The target was alkyl hydroperoxide reductase from Betaproteobacteria, possibly a single domain of it: MLAASAFKGKPLLLNFWATWCPPCVEELPLIDNFFLQNKAKGWQVLALAVDQAAPVTRFLTQSPLSFSVALAGFPGVEVSKSLGNSSGALPFTVVFGSSGHVLHRKMGKLTADDLGVWVSLPV

The starting binder was a 116-residue nanobody: QLQLVESGGGLVQAGGSMRLSCAASGTAFILSMGWHRQAPGKQRELVAKIDFFGTEYDDSVKGRFTISRDNTKNTVYLQMNSLKVEDTAVYYCAALSVSPGATLYWGQGTQVTVSS

Predicted structure:
Amino acid sequence: MLAASAFKGKPLLLNFWATWCPPCVEELPLIDNFFLQNKAKGWQVLALAVDQAAPVTRFLTQSPLSFSVALAGFPGVEVSKSLGNSSGALPFTVVFGSSGHVLHRKMGKLTADDLGVWVSLPV
Amino acid sequence: QLQLVESGGGLVQAGGSMRLSCAASGTAFILSMGWHRQAPGKQRELVAKIDFFGTEYDDSVKGRFTISRDNTKNTVYLQMNSLKVEDTAVYYCAALSVSPGATLYWGQGTQVTVSS
Repeated sequence: MLAASAFKGKPLLLNFWATWCPPCVEELPLIDNFFLQNKAKGWQVLALAVDQAAPVTRFLTQSPLSFSVALAGFPGVEVSKSLGNSSGALPFTVVFGSSGHVLHRKMGKLTADDLGVWVSLPV
Repeated sequence: QLQLVESGGGLVQAGGSMRLSCAASGTAFILSMGWHRQAPGKQRELVAKIDFFGTEYDDSVKGRFTISRDNTKNTVYLQMNSLKVEDTAVYYCAALSVSPGATLYWGQGTQVTVSS
């Protein structure tokens, strides 16, 4: 049980995106605002780019984000499917609770209502 | 699937140093890696971990142990300095992966014995 606590016991919002995915790009400011408003409460955000390094670097140079971004490449599609993204489509968002279990999933573009509900629920 | 292989353990004199390594292989995406230890008759406890957000250390090892990661590999290291007899334990590498779901993987463990 205690061995499962590789997390710091903090909630994590994991977002799958790509620079070539317009709805993914459109939701990034919303996620950035969510992160800035909730990081003091312990929320963590990581965006996994299903993309190549060069386009992602160019994008982030022009449109910096406050949360962490990592490159998952094409294998990122299979990772998202393993987390319940049956279609493999982007964007896809998963929230892990402080215990490491999945609490929420959203296929498609996030809304402020989605994030508002998620932050109000136990983590 | 993910496999974790630890190396670098053994016998060391108190006050000495030792470096542990853990290599991860497989197709899973790793969110964090770390080290836990289990002394005889005790519960397994977190020693150090590293993820995209930073590092965390147990209070008993702060200032003596340093966790690091090789960015070109899925490999994590634990540099252990100023070792004490109380550090004697089996050290396990752990990795948290998102595939399938949030899954915690463990290595086989490597014995570290600190002699007085």

The site on the target was largely hydrophobic. It took in strand residues L12, L14, Q44 to L46, L48, S68, A70, L71 and F96, helical residues A3, V79, S82 and L83, and loop residues M1, F7, A72 and G100. Numbering runs sequentially along each chain, with no antibody scheme. All structures and binding outcomes were computed, and none was measured. The starting nanobody, which could not be placed reliably on the target, was the first baseline.

Trial 1 made L31->I in CDR1, where the leucine had no assignable contacts. The variant brought neither gain nor loss in predicted binding. Its placement stayed uncertain, and the edit was set aside.

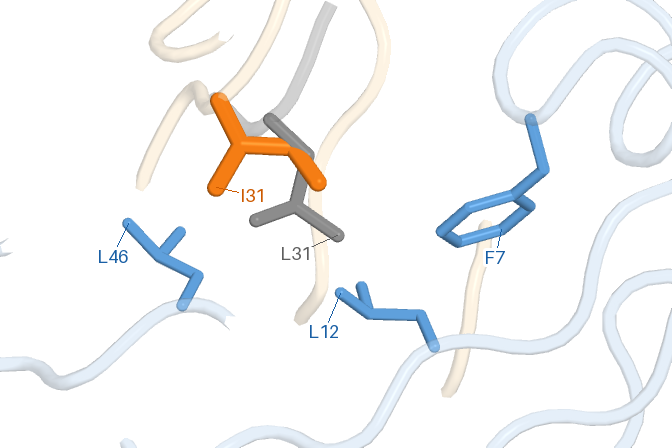
L31->I near target F7, L12 and L46, with the old side chain gray, the new one orange and target residues blue. The close-ups each come from a single predicted structure, whose polar contacts are dashed; a bond that most other predictions lack is treated as absent in the text.

Trial 2 made F53->M in CDR2, again with no dependable contacts beforehand. Versus the baseline, it was predicted to bind worse. There was still no trustworthy pose to explain why, and F53 stayed.

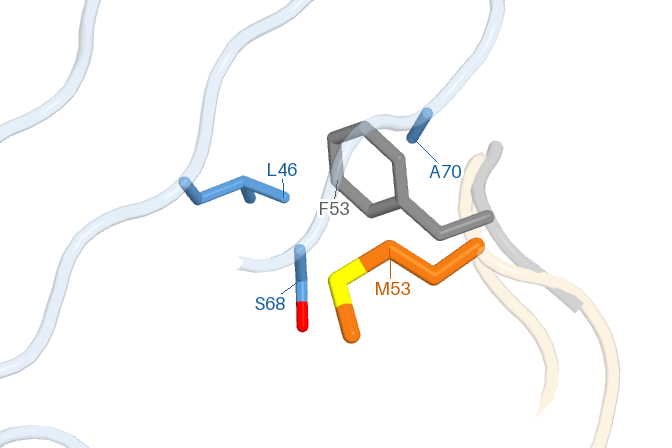
F53->M near target L46, S68 and A70, with the old binder laid onto the new pose.

Trial 3 made P100->G in CDR3, where the proline's partners were likewise unknown. The modelled hold on the target became far firmer, and this variant became the baseline. The nanobody now had a defined pose, with its G100 backbone hydrogen-bonded to target S82. Proline restricts the backbone and lacks an amide hydrogen, so glycine probably let the loop adopt a shape suited to that bond.

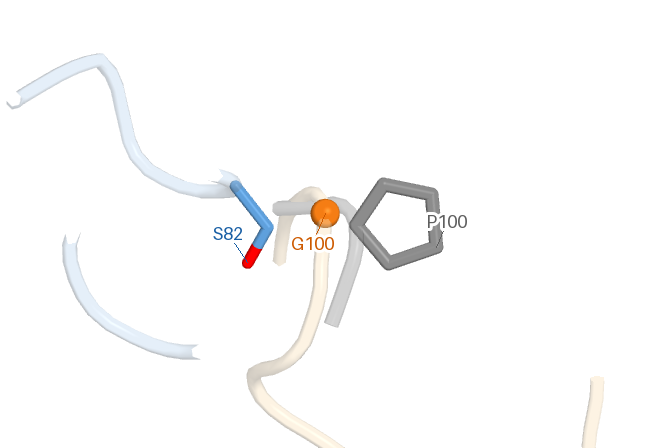
P100->G beside target S82.

Trial 4 made L104->R in CDR3, replacing a leucine that grazed target L2 and A3. Predicted binding went down, and leucine stayed. The arginine lay against target F7, where its charge may have been poorly accommodated.

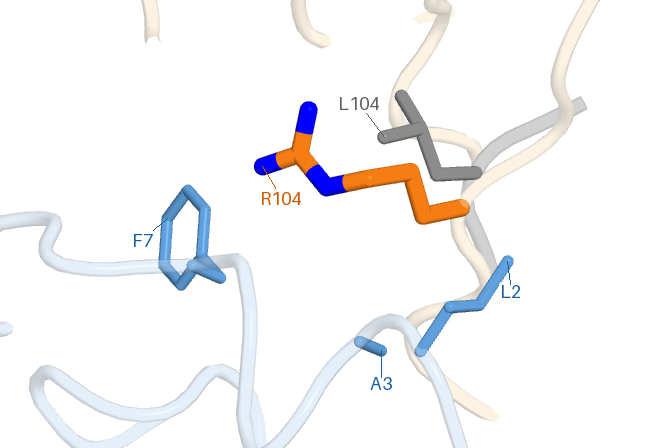
L104->R with target L2, A3 and F7.

Trial 5 made A102->L/T103->I in CDR3. The alanine had rested on target F96, while the threonine had no consistent partner. The pair appeared beneficial to computed binding and entered the baseline. L102 reached both F96 and G100 of the target, and binder V98 picked up target V79 and L83, while I103 made no lasting contact. The larger leucine plausibly filled the surface better, though neither edit was tested alone.

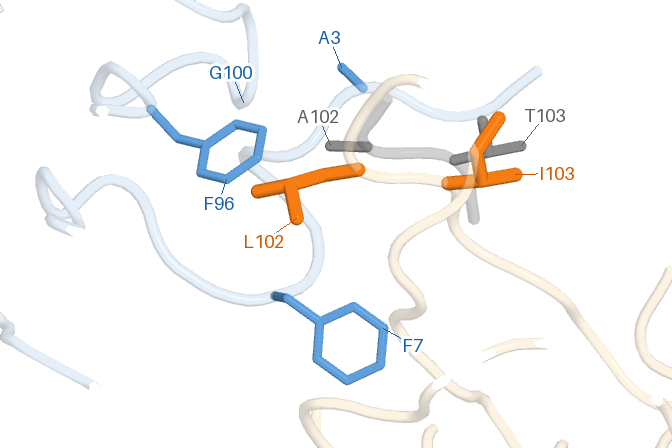
A102->L/T103->I with target A3, F7, F96 and G100.

Trial 6 made F52->S/V98->Y. F52, in CDR2, had covered target L46 and A70 and made a backbone hydrogen bond to S68, while V98 had sat against target V79 and L83. In short, the prediction was far worse, and both edits were dropped. The nanobody could no longer be placed with confidence. Removing a ring from one patch, crowding a ring into another, or both could have been responsible.

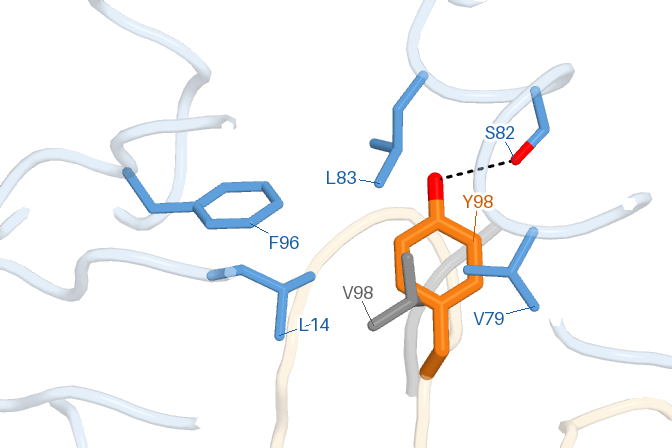
V98->Y among target L14, V79, S82, L83 and F96.

Trial 7 made F52->I alone, at the residue that met target L46, A70 and S68. This variant was dropped, with far weaker predicted binding. Isoleucine touched L46 and S68 but lost A70 and the hydrogen bond, and binder F53 came away from target L12 and L46. Hydrophobicity alone seemed insufficient, and the flat ring probably helped seat its neighbour too.

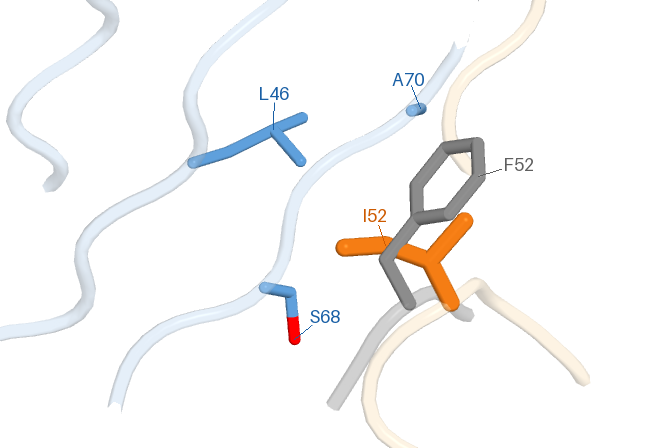
F52->I with target L46, S68 and A70.

Trial 8 made K49->T/F53->Y in CDR2. The lysine had leaned on target K8, and F53 had nestled among target L12, Q44, V45, L46 and S68. Compared with the baseline, the pair was expected to bind far worse and was discarded. T49 had no steady partner. Y53 hydrogen-bonded to the backbone of target V45 but kept its packing only with S68. The hydroxyl may have traded away nonpolar burial, although losing the lysine could also have mattered.

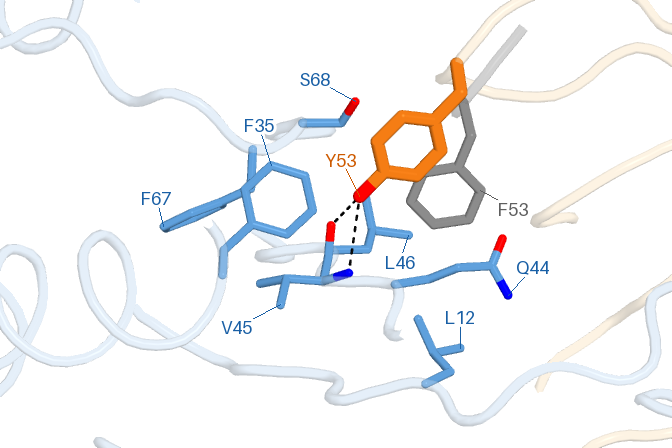
F53->Y with target L12, F35, Q44, V45, L46, F67 and S68.

Trial 9 made L104->V, where the leucine now lay against target A6. The modelled grip was about as firm as the baseline's, so leucine remained. Both the valine and binder S32 gained contact with target F7. Since arginine had also reached F7, that contact alone seemed to count for little, and staying nonpolar perhaps counted for more.

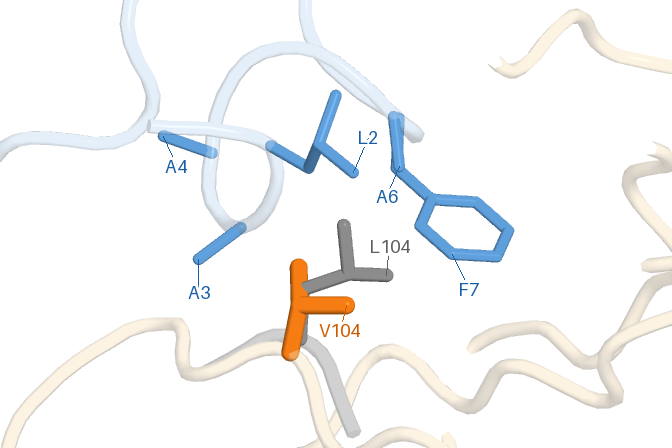
L104->V with target L2, A3, A4, A6 and F7.

Trial 10 made F29->N/G100->K. F29, in CDR1, had packed against target L48 and A72, and the glycine had supplied the backbone bond to target S82. Computed binding fell steeply, and the baseline stood. No reliable pose remained. A polar amide on a greasy patch and a long side chain in place of a flexible glycine were both plausible causes.

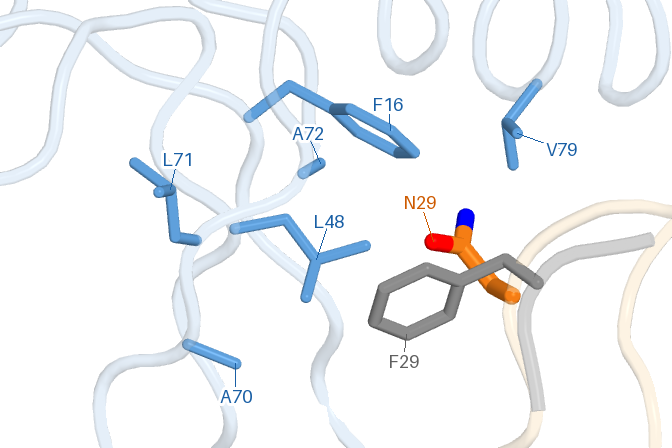
F29->N, laid onto the earlier design's pose, with target F16, L48, A70, L71, A72 and V79.

Trial 11 made F29->V/F53->W, changing the ring on target L48 and A72 and the ring among target L12, Q44 to L46 and S68. The pair appeared highly detrimental to predicted binding and was not kept. V29 touched L48 and V79, W53 retained only L12 and Q44, and binder V98 gained target L14. Valine may have been too short, or tryptophan too bulky.

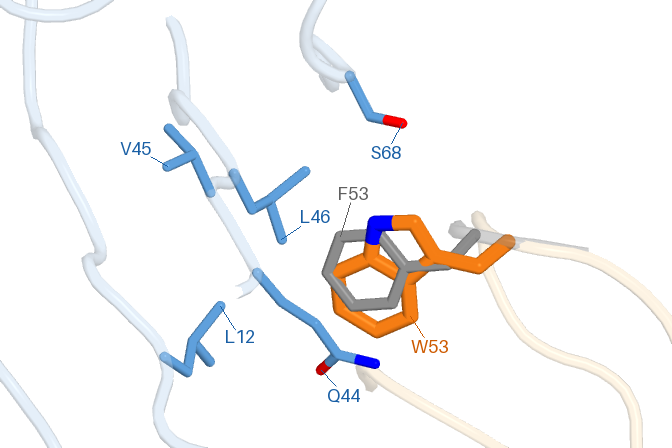
F53->W with target L12, Q44, V45, L46 and S68.

Trial 12 made F53->N/G101->I. F53 had occupied the same strand patch, while G101 in CDR3 had only brushed target L83 and F96. The computed verdict was much worse, and neither edit survived. N53 hydrogen-bonded to target S68 without the ring's packing, and I101 met target H101. The pose shifted, bringing binder F29 onto target V79, moving F52 from target A70 onto Q44 and S68, and breaking the bond to S82. Either edit could have driven that movement.

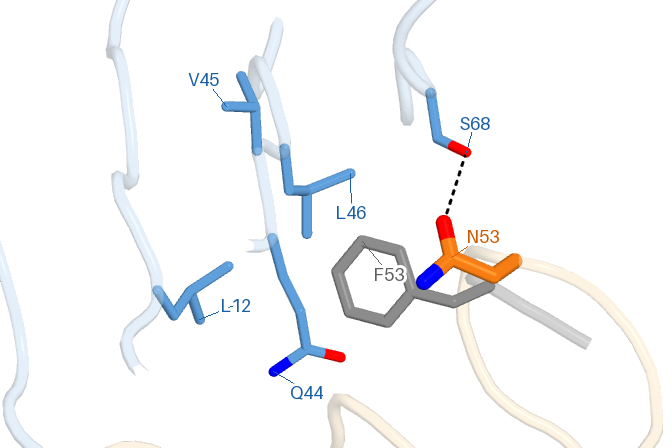
F53->N with target L12, Q44, V45, L46 and S68.

Trial 13 made S32->M/G101->I. The CDR1 serine had no regular partner, and the glycine lay lightly against target L83 and F96. The variant was rejected, being predicted to bind far worse. M32 found no partner either, while I101 again met target H101 and the pose again moved. Binder L102 and L104 formed backbone bonds with target G100 and S5 respectively, and Y105 reached target A4, but F53 lost target L12, V45 and L46. The new contacts apparently could not repay the unseating of F53.

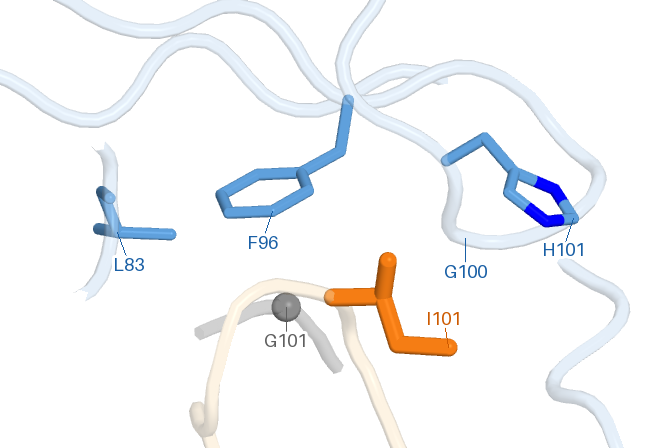
G101->I with target L83, F96, G100 and H101.

Trial 14 made L31->I/S99->T. The leucine had skimmed target L12 and L46, and the CDR3 serine had just reached target S82. Versus the baseline, the pair was predicted to bind better, and it was carried forward. I31 settled onto L46, while T99 lightly touched V79 and S82. Binder V98 moved from target V79 and L83 to L14. Beta-branching may have steadied the loops. L31->I had been neutral in trial 1, so any benefit from it presumably depended on the other changes.

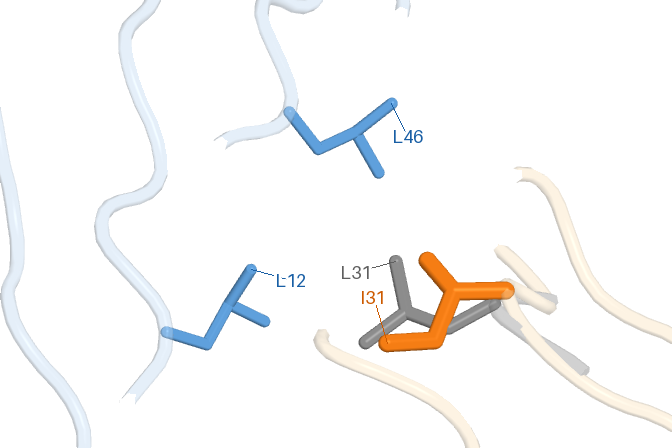
L31->I with target L12 and L46.

Trial 15 made L96->W/G101->I in CDR3, where the leucine had rested on target F7 and the glycine had grazed target L83 and F96. The modelled hold was far looser, and the baseline stayed. With no dependable pose, contacts could not explain the loss. Every variant carrying I101 had fared badly, which cast suspicion on it, though it was never isolated.

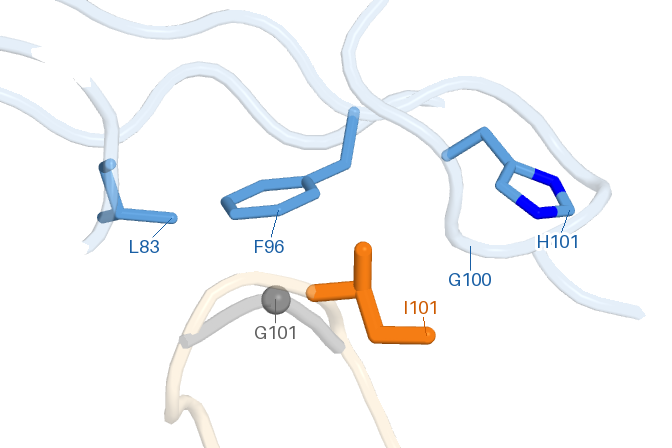
G101->I beside target L83, F96, G100 and H101.

Trial 16 made T99->S/I103->T. T99 had brushed target V79 and S82, and I103 by now lay against target M1. Predicted binding moved sharply downward, so both edits were discarded. S99 only grazed S82, and T103 lost M1. Binder I31 left target L46, and V98 returned to target V79 and L83. This suggested that T99, I103 or both helped position other parts of the interface.

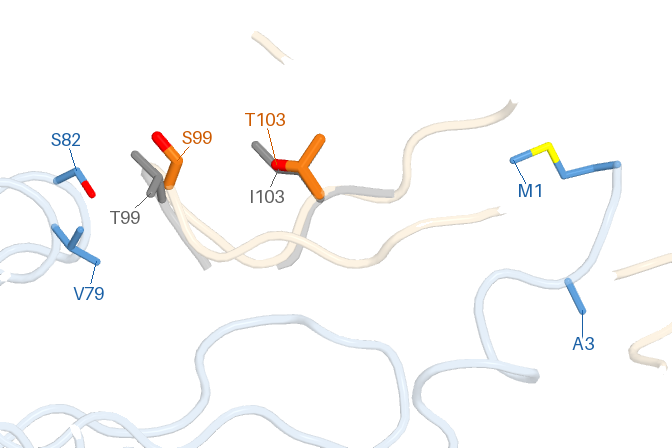
T99->S/I103->T with target M1, A3, V79 and S82.

Trial 17 made G100->P/I103->V, at the residues that bonded to target S82 and touched target M1. The pair appeared very damaging to computed binding and was dropped. Proline lost the bond and merely skimmed target L83, valine just reached target A4 and S5, and binder F53 lost target L12 and V45. This fitted the preference for glycine in trial 3, although the shorter valine may have contributed.

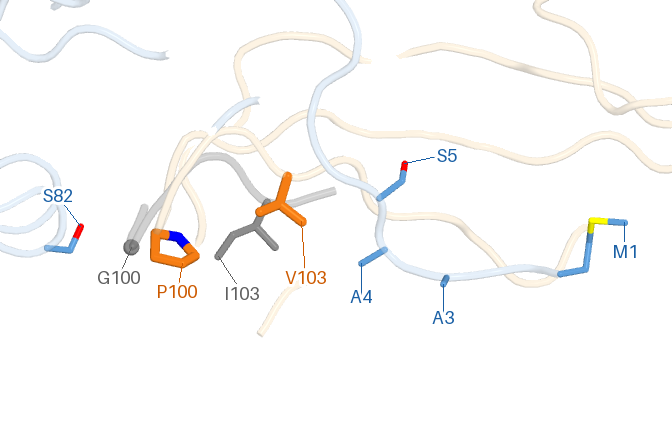
G100->P/I103->V with target M1, A3, A4, S5 and S82.

Trial 18 made I31->W/F53->W. Both old residues had touched target L46, and F53 also L12, Q44, V45 and S68. Put briefly, the prediction was far worse, and the edits were left out. W31 covered L12 and L46, while W53 kept only Q44, V45 and S68, and binder Y105 gained target M1. The two large rings may have competed for one patch.

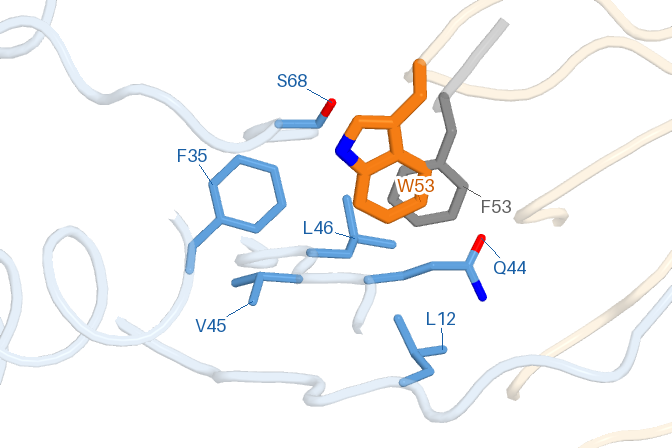
F53->W with target L12, F35, Q44, V45, L46 and S68.

The best design overall came from trial 14 and carried L31->I/S99->T/P100->G/A102->L/T103->I. It had a confidently modelled interface and was predicted to bind far better than the start.

Its sequence was: QLQLVESGGGLVQAGGSMRLSCAASGTAFIISMGWHRQAPGKQRELVAKIDFFGTEYDDSVKGRFTISRDNTKNTVYLQMNSLKVEDTAVYYCAALSVTGGLILYWGQGTQVTVSS

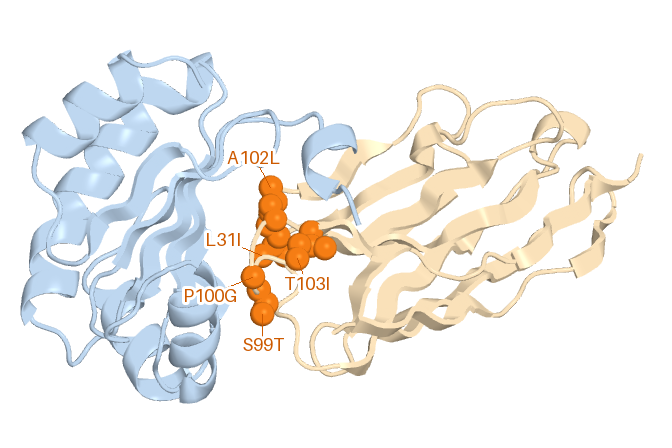
The whole final complex, with the target pale blue, the binder pale orange and side chains that differ from the start as orange spheres.

Against this target, the predictions favored closely fitted nonpolar side chains. Phenylalanine suited binder position 52, over target L46 and A70 with a backbone bond to S68, and position 53, among target L12, Q44 to L46 and S68. Binder F29 extended that surface to target L48, A72 and V79, and I31 shared L46. In CDR3 they favored aliphatic residues, with L96 on target F7, V98 on L14, L102 on F7, F96 and G100, and I103 on M1. They also favored glycine at binder position 100, bonding to target S82 and flanked by T99 and G101.

Single edits argued against proline at 100, isoleucine at 52, methionine at 53 and arginine at 104. Paired edits argued, less certainly, against polar or larger residues at 53, smaller ones at 29 and 103, and added bulk at 31, 96, 98 and 101. Whenever F53 was pulled from its patch, predicted binding fell, whatever contacts were gained elsewhere.